User: An exposed phenylalanine stands out from the strands of this site on an HTH LytTR-type domain-containing protein from Bacillota.

The target is: MLHDGNYFQVAPEEIYYFEAVDNKVFLYLEKEVYETKRKLYELEQIFQGTDFFRASKSCIVNLAKVKSLSPAFNGRFEAFMRNGERVMISRQYVSALKEKLGL

The starting minibinder is: GNEAYRRGALEKARGFIAEHAARLAQYPASEDRDFLEQFLRDLAKATRTLAAEPDPEQFEIYRIPLGSRMEEFLEMFREFLVLEAEKARQQ

Computed backbone of the complex, before any changes:
């Protein structure tokens, strides 16, 4: 089980996304949610060079867990996750997403 | 208490969904409206799941993301209103 700041007990490939809400950061697995003490910018650095992608100012998504991507409302993209969840890529990050994926 | 807290959170989500569904229905059918209506249906499903969660700790863990989704909708809805106003001026 994940402890404060010790997410290393969770295999990175099990993580679907991270989300910052109310000054807390949550880690989402297929069906479970845990809190981490890491901030998004720290997680972004830790996972640099991997399939983890900053999808918004509050979200980092694991692109390896994305089933499909489609254009969404007003310049956003929507990531359809393999567990049935949907994660929005905000407009400000769409250019970076396209660059990462060679789109 | 706990029951009042749960009731307040659920009423807030249900009110938000009902209000914005009613406001969307006042605009012409469009792909944008369809997307936002589907987003509200997804919020309604998440709210039903939250209402069924008996464990107070798990309730809070799932309530927080639901709140985040409502804020995300609100941002898109504000943009929708601007886009619809633009369309009305050009007609």
């Amino acid at each position: 089980m994940l402890h404060d700041g010790n997410y290393f007990q969770v295999a990175p490939e099990e993580i679907y996304y991270f989300e910052a809400v109310d000054n807390k950061v949550f880690l989402y697995l297929e069906k479970e949610v845990y809190e981490t003490k890491r901030k998004l910018y720290e997680l972004e650095q830790i996972f640099q060079g991997t399939d983890f992608f900053r999808a918004s100012k509050s979200c980092i998504v694991n692109l390896a867990k994305v089933k499909s991507l489609s254009p969404a409302f007003n310049g956003r993209f929507e990531a359809f996750m393999r567990n049935g969840e949907r994660v929005m890529i905000s407009r400000q990050y769409v250019s970076a997403l396209k660059e990462k994926l060679g789109l | 208490g706990n029951e009042a807290y749960r009731r307040g959170a659920l009423e807030k989500a249900r009110g938000f969904i009902a209000e914005h569904a009613a406001r969307l229905a006042q605009y012409p059918a469009s792909e944008d409206r369809d997307f936002l209506e589907q987003f509200l249906r997804d919020l309604a499903k998440a709210t039903r799941t939250l209402a069924a969660e008996p464990d107070p700790e798990q309730f809070e863990i799932y309530r927080i993301p639901l709140g985040s989704r409502m804020e995300e909708f609100l941002e898109m809805f504000r943009e929708f209103l601007v886009l619809e106003a633009e369309k009305a001026r050009q007609q």

How do they meet?

Advisor: The structures are predicted, and every binding outcome is computed from them rather than measured. The binder's second and third helices surround that phenylalanine, target Phe73. The third also lies across target Val21, Phe26 and Val33. Binder Asp42 forms a salt bridge with target Arg86, binder Arg69 with target Glu19, and binder Glu79 with target Arg76 and Arg91.

User: What does the replacement Leu36Arg do in the binder's second helix?

Advisor: Predicted binding is greatly reduced. The leucine only grazes target Phe73, and with arginine the binder cannot be placed reliably. A charge may be unwelcome beside that ring. The start remains the best design so far.

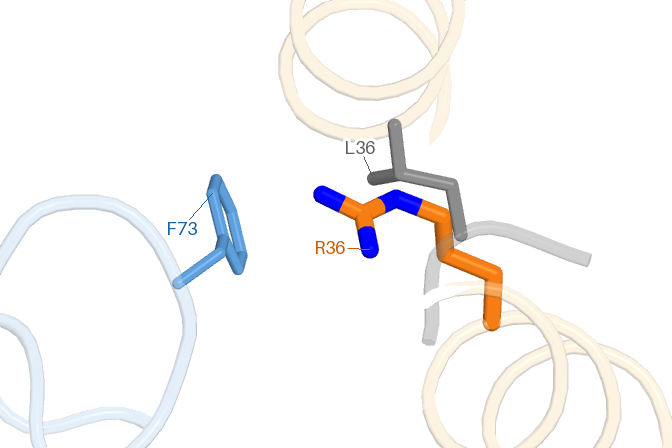
Leu36Arg is shown beside target Phe73, with the old side chain gray, the new one orange and the target blue. These views use one predicted model apiece and draw its polar contacts as dashes; a bond that most other predictions lack is treated as absent in the text.

User: And Leu83Met, in the third helix?

Advisor: Predicted binding is essentially unchanged. Methionine, also hydrophobic, rests against target Phe73 and Asn74 as leucine does, while binder Leu36 settles against that same ring. The replacement is not kept.

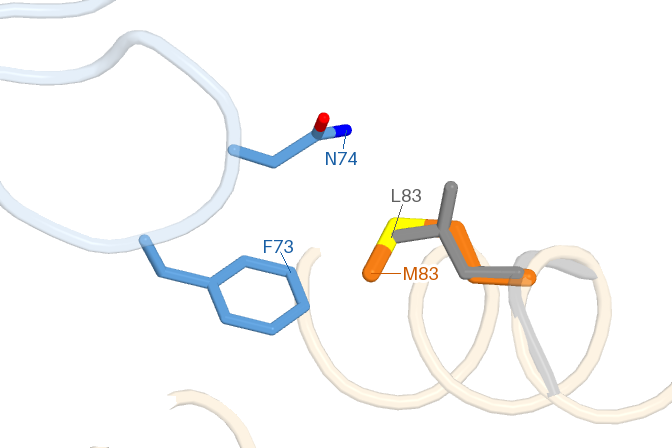
Leu83Met is shown with target Phe73 and Asn74.

User: How about Gln38Val, Ile64Phe and Glu79Gln together?

Advisor: This candidate comes out far behind the start in the prediction. Binder Gln79 hydrogen-bonds to target Asn74 and Arg76 but lacks glutamate's salt bridges. The bulkier binder Phe64 extends its reach to target Asp22 and Lys24, while position 38 stays marginal. No single replacement can be blamed.

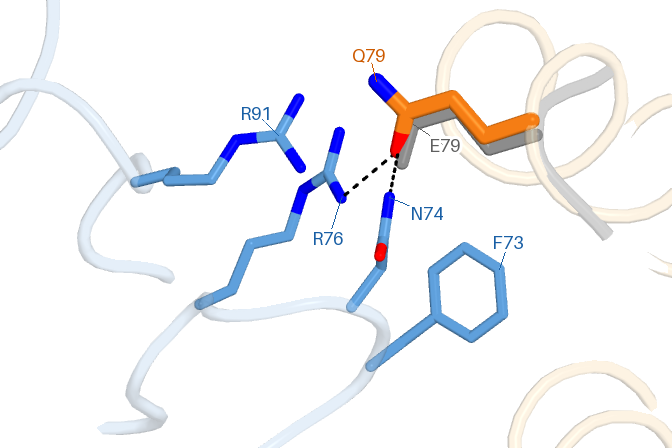
Glu79Gln appears with target Phe73, Asn74, Arg76 and Arg91.

User: What happens with Asp42Gln, Glu72Met and Glu79Phe?

Advisor: They are predicted to impair binding severely. Binder Met72 gains contact with target Met88, but the salt bridges to target Arg86, Arg76 and Arg91 disappear. Removing so much negative charge near these arginines may be costly, and the start stays in place.

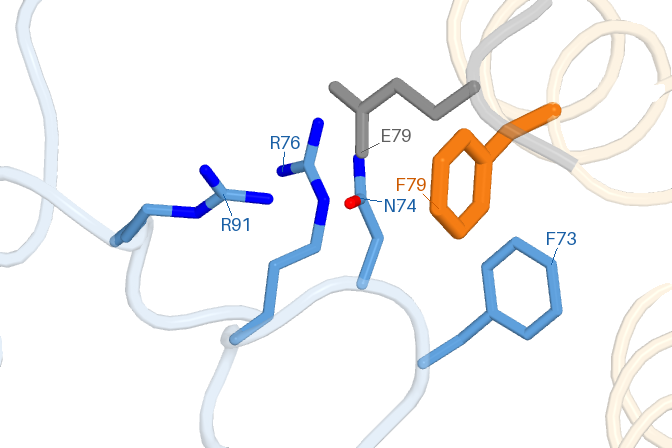
Glu79Phe is drawn with target Phe73, Asn74, Arg76 and Arg91.

User: And Gln26Gly, Pro56Asp, Tyr62Leu and Met76Phe?

Advisor: Predicted binding falls far below the start's. Originally, binder Tyr62 meets target Val33, binder Met76 lies against target Phe73, Arg76 and Met88, and the other two positions make no lasting contact. The candidate has no dependable placement, so contacts cannot explain the loss, though glycine might destabilize the first helix.

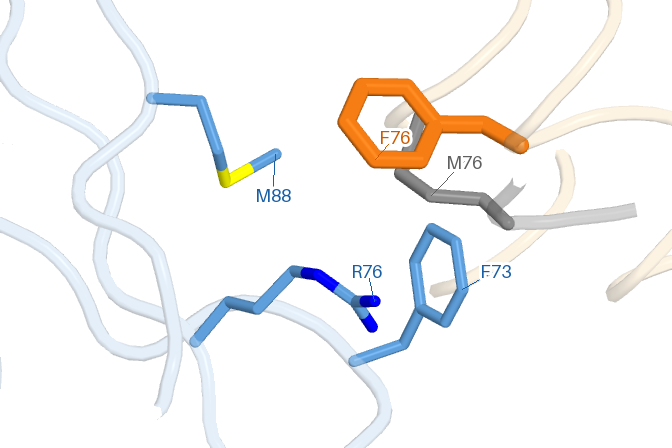
Met76Phe is shown with target Phe73, Arg76 and Met88.

User: What about Phe35Leu, Ile64Leu and Met76Ile?

Advisor: Predicted binding is reduced relative to the start. Binder position 35 loses target Glu78 and Met88, position 64 loses target Val21, and position 76 also loses target Met88. The salt bridge from binder Arg69 goes too. Thinner coverage of the strands is a plausible cause.

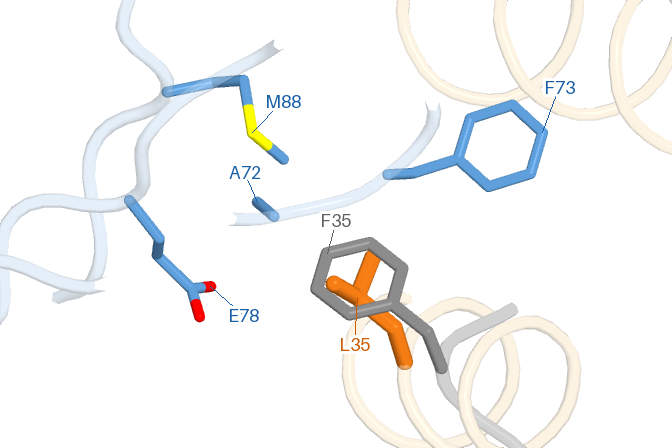
Phe35Leu appears with target Ala72, Phe73, Glu78 and Met88.

User: What does Glu79Val do alone?

Advisor: It leaves predicted binding about level, and is not kept. Valine still touches target Phe73 but gives up the polar bonds to target Asn74, Arg76 and Arg91. Those bonds seem dispensable here, although new hydrogen bonds from binder Gln58 and Arg69 may compensate. Losing this glutamate therefore need not explain the earlier drops.

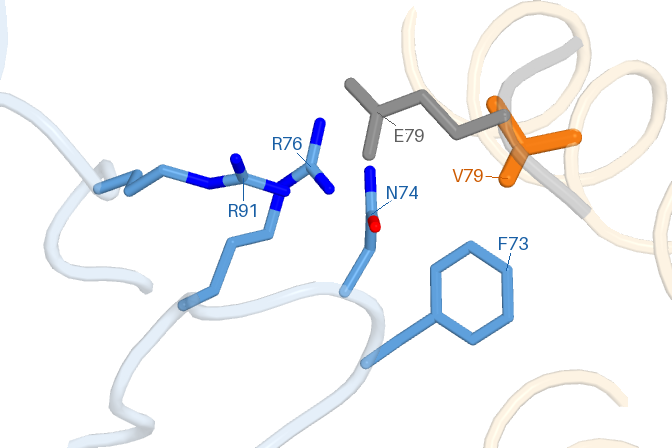
Glu79Val is shown with target Phe73, Asn74, Arg76 and Arg91.

User: And Leu36Phe?

Advisor: Predicted binding is improved. Where leucine only skims target Phe73, phenylalanine sits against it. Contact between the aromatic rings apparently outweighs what binder Phe35 loses at target Ala72 and Glu78, and binder Phe39 at target Met88. This becomes the best design so far.

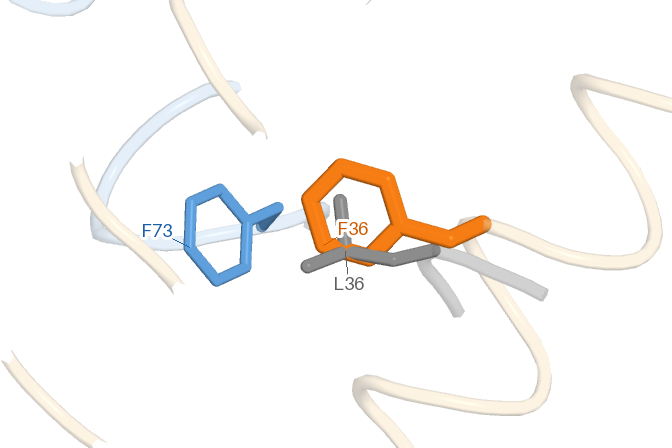
Leu36Phe is drawn beside target Phe73.

User: From there, what do Phe35Val, Gln38Gly and Arg69Asp do?

Advisor: The candidate comes out behind in the prediction. The small binder Val35 hardly reaches target Phe73 and Met88, and binder Asp69 puts a negative charge beside target Glu19 in place of a salt bridge. Either could hurt, despite a backbone hydrogen bond from binder Gly38 to target Arg86.

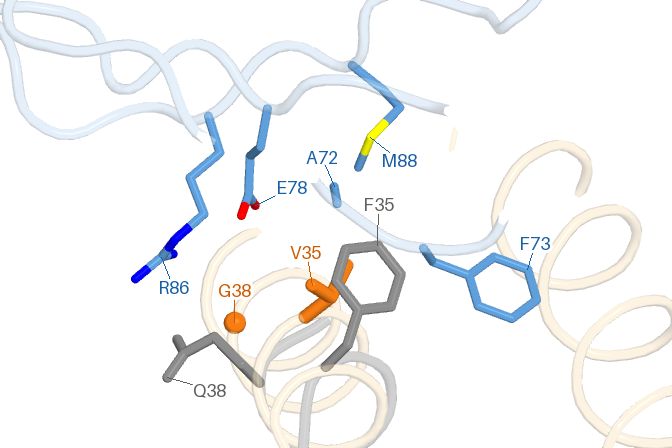
Phe35Val and Gln38Gly appear with target Ala72, Phe73, Glu78, Arg86 and Met88.

User: How do Phe36Leu, Pro54Glu, Ile64Ala and Gln90Arg fare?

Advisor: They are predicted to impair binding. Binder position 36 loses its hold on target Phe73, consistent with the single replacement there. Binder Ala64 still meets target Val21 and Phe26, with less surface to offer. Binder positions 54, in a loop, and 90 stay off the interface.

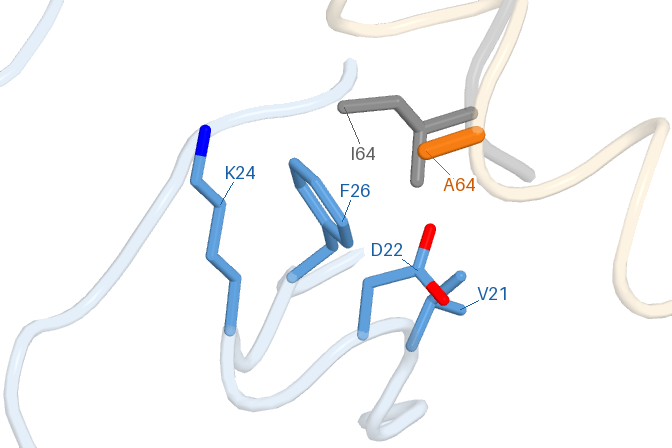
Ile64Ala is shown with target Val21, Asp22, Lys24 and Phe26.

User: What about Ile64Leu, Met76Asp, Phe80Tyr and Leu83Ile?

Advisor: This candidate comes out ahead in the prediction, and all four replacements carry forward. Binder Asp76 trades contact with target Met88 for a salt bridge to target Arg76. Binder Leu64 shifts from target Val21 toward Lys24, while binder Tyr80 and Ile83 stay against target Phe73. The new charge pair may help, but its effect is not isolated.

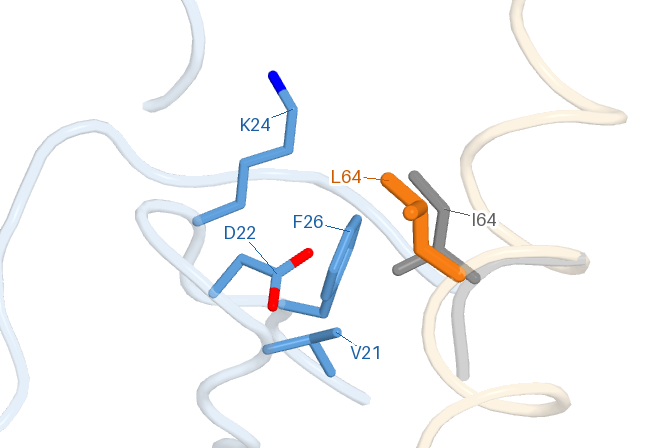
Ile64Leu is drawn with target Val21, Asp22, Lys24 and Phe26.

User: And Asp42Val, Tyr62Arg and Arg69Gln?

Advisor: Predicted binding is sharply reduced. The salt bridges to target Arg86 and Glu19 vanish, along with binder Arg69's hydrogen bonds to target Tyr17 and Tyr28. Binder Arg62 scarcely reaches target Val33, where tyrosine fits closely. The lost polar network probably contributes.

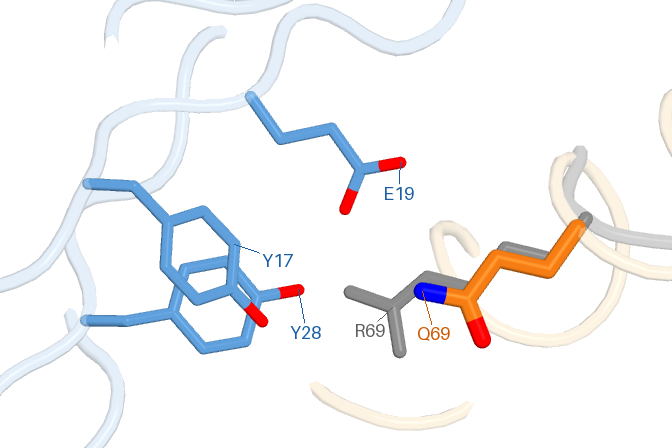
Arg69Gln appears with target Tyr17, Glu19 and Tyr28.

User: What follows from Ser68Gly, Asp76Met and Tyr80Phe?

Advisor: Predicted binding is practically unchanged, so none is kept. Binder Met76 regains target Met88 but forfeits the salt bridge, possibly an even trade. Binder Gly68 largely lets go of target Val21, and binder Phe80 meets target Phe73 as tyrosine does.

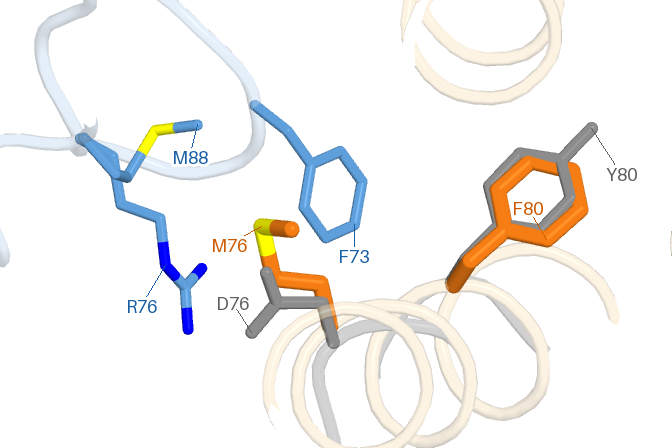
Asp76Met and Tyr80Phe are shown with target Phe73, Arg76 and Met88.

User: How about Phe35Leu, Asp42Asn, Pro65Arg and Ile83Thr?

Advisor: The prediction puts this candidate far behind, with no reliable bound arrangement. The replacements remove a ring beside target Phe73 and Met88 and the charge facing target Arg86. They also put polar groups where proline meets target Phe26 and isoleucine meets target Phe73. Any of these could matter.

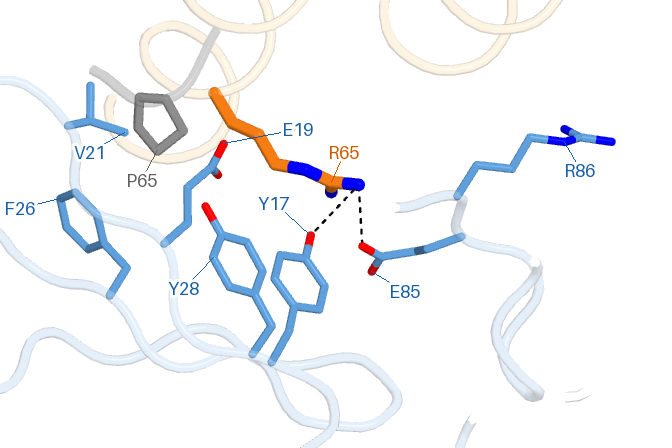
Pro65Arg is drawn with target residues including Glu19, Val21, Phe26 and Tyr28.

User: And Asp34Ala, Leu64Ile and Glu72Met?

Advisor: Together they are predicted to improve binding, giving a new best design so far. Binder Met72 removes a negative charge near target Glu19, plausibly easing repulsion. Binder Ile64 recovers target Val21 while keeping Lys24 and Phe26. Binder Ala34 has no stable partner, though alanine generally suits helices.

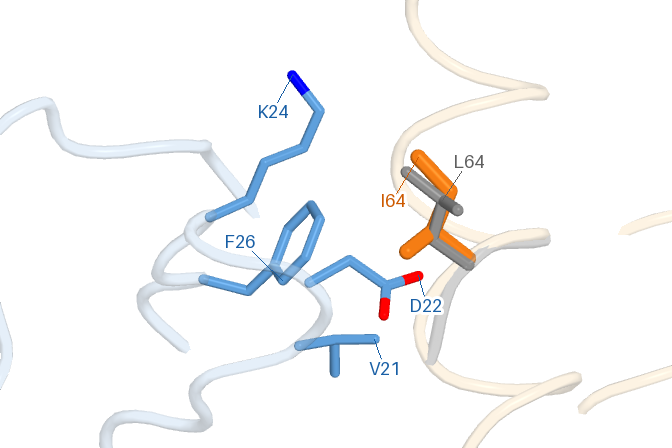
Leu64Ile appears with target Val21, Asp22, Lys24 and Phe26.

User: What do Phe36Ile, Gln38Asp and Tyr80Leu do?

Advisor: Predicted binding is greatly reduced, and the binder's placement becomes uncertain. Aromatic side chains against target Phe73 give way to smaller aliphatic ones, which may loosen the enclosure around it. The glutamine lying along target Arg86 changes too, so the cause is unresolved.

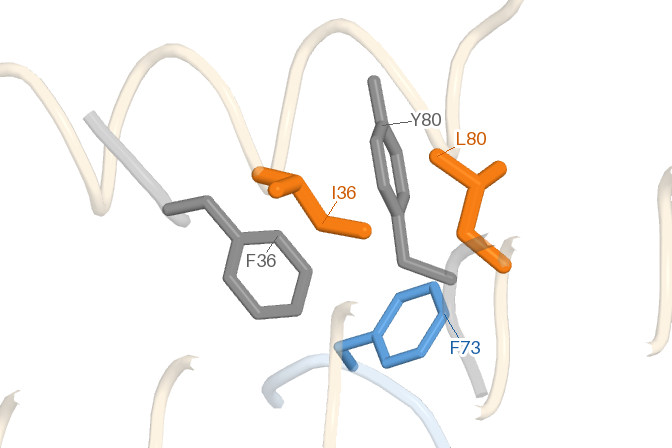
Phe36Ile and Tyr80Leu are shown beside target Phe73.

User: And Gln38Trp, Asp42Tyr and Arg69Lys?

Advisor: These are predicted to impair binding heavily, and no trustworthy complex emerges. Large rings may crowd target Arg86, which also loses its acidic partner. Lysine keeps the positive charge but may not reproduce arginine's bonds to target Tyr17, Glu19 and Tyr28.

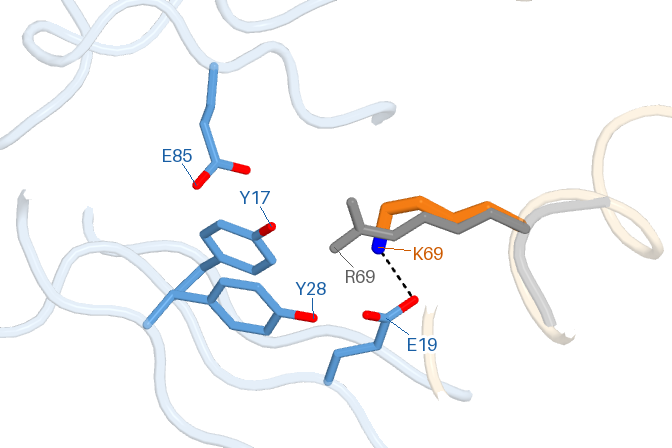
Arg69Lys is drawn with target Tyr17, Glu19, Tyr28 and Glu85.

User: What about Asp32Asn, Tyr62Leu, Ile64Leu and Asp76Phe?

Advisor: The candidate roughly ties with the best design so far in the prediction, and is not adopted. Binder Asn32 and Leu62 retain contact with target Phe73 and Val33 respectively, while binder Leu64 loses target Val21. Binder Phe76 reaches target Met88, and binder Glu75 takes over the salt bridge to target Arg76, perhaps balancing the changes.

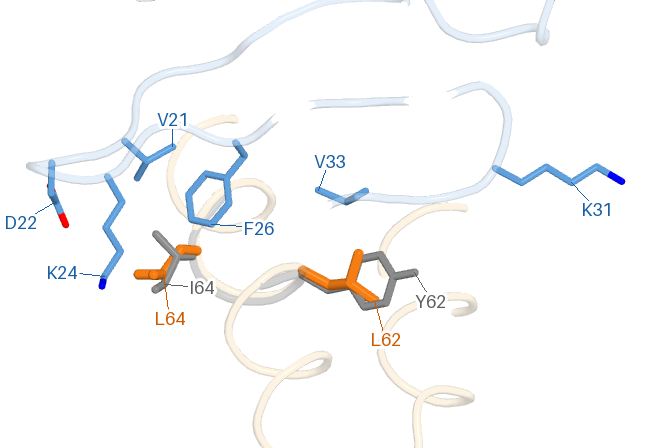
Ile64Leu and Tyr62Leu appear with target residues including Val21, Lys24, Phe26 and Val33.

User: How do Ser68Gly, Asp76Ile and Tyr80Phe fare?

Advisor: Predicted binding is improved, and all three are kept. Binder Ile76 gives up the salt bridge and nestles against target Phe73, Arg76 and Met88. Binder Gly68 only brushes target Val21, and binder Phe80 stays on target Phe73. The similar candidate with methionine only ties, hinting that isoleucine fits better, but binder positions 34, 64 and 72 also differ between them.

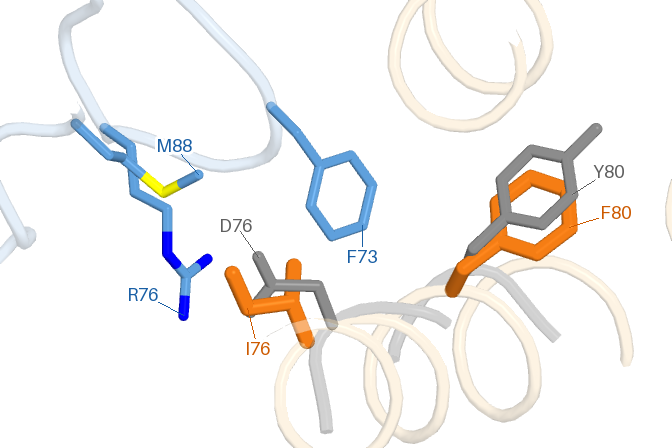
Asp76Ile and Tyr80Phe are shown with target Phe73, Arg76 and Met88.

User: Which design is best overall?

Advisor: That latest candidate, which comes out far ahead of the start in the prediction and has a confidently modelled interface. Its net replacements are Asp34Ala, Leu36Phe, Ser68Gly, Glu72Met, Met76Ile and Leu83Ile.

Its sequence is: GNEAYRRGALEKARGFIAEHAARLAQYPASEDRAFFEQFLRDLAKATRTLAAEPDPEQFEIYRIPLGGRMEMFLEIFREFLVIEAEKARQQ

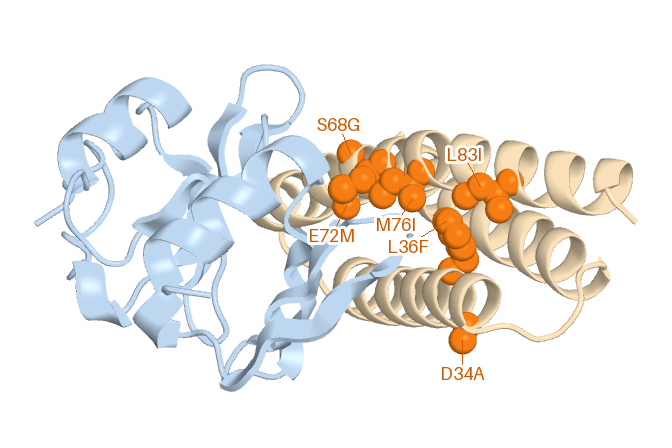
The whole final complex shows the target in pale blue and the binder in pale orange, with side chains that differ from the start as orange spheres.

User: What does this target want from a binder?

Advisor: The predictions favor a hydrophobic enclosure around target Phe73, with aromatic rings at binder positions 35, 36 and 80 and isoleucines at 76 and 83. Only Leu36Phe shows its benefit in isolation, and binder position 76 accepts quite varied side chains. They also favor binder Ile64 against target Val21 and Phe26, a hydrophobic residue at binder position 62 against target Val33, binder Asp42 facing target Arg86, and binder Arg69 facing target Glu19 and its neighboring tyrosines. The salt bridges of binder Glu79 appear less important.

The predictions disfavor arginine at binder position 36. On the less direct evidence of combined replacements, they also disfavor shrinking the rings around target Phe73, replacing binder Asp42 or Arg69, and placing acidic side chains near target Glu19.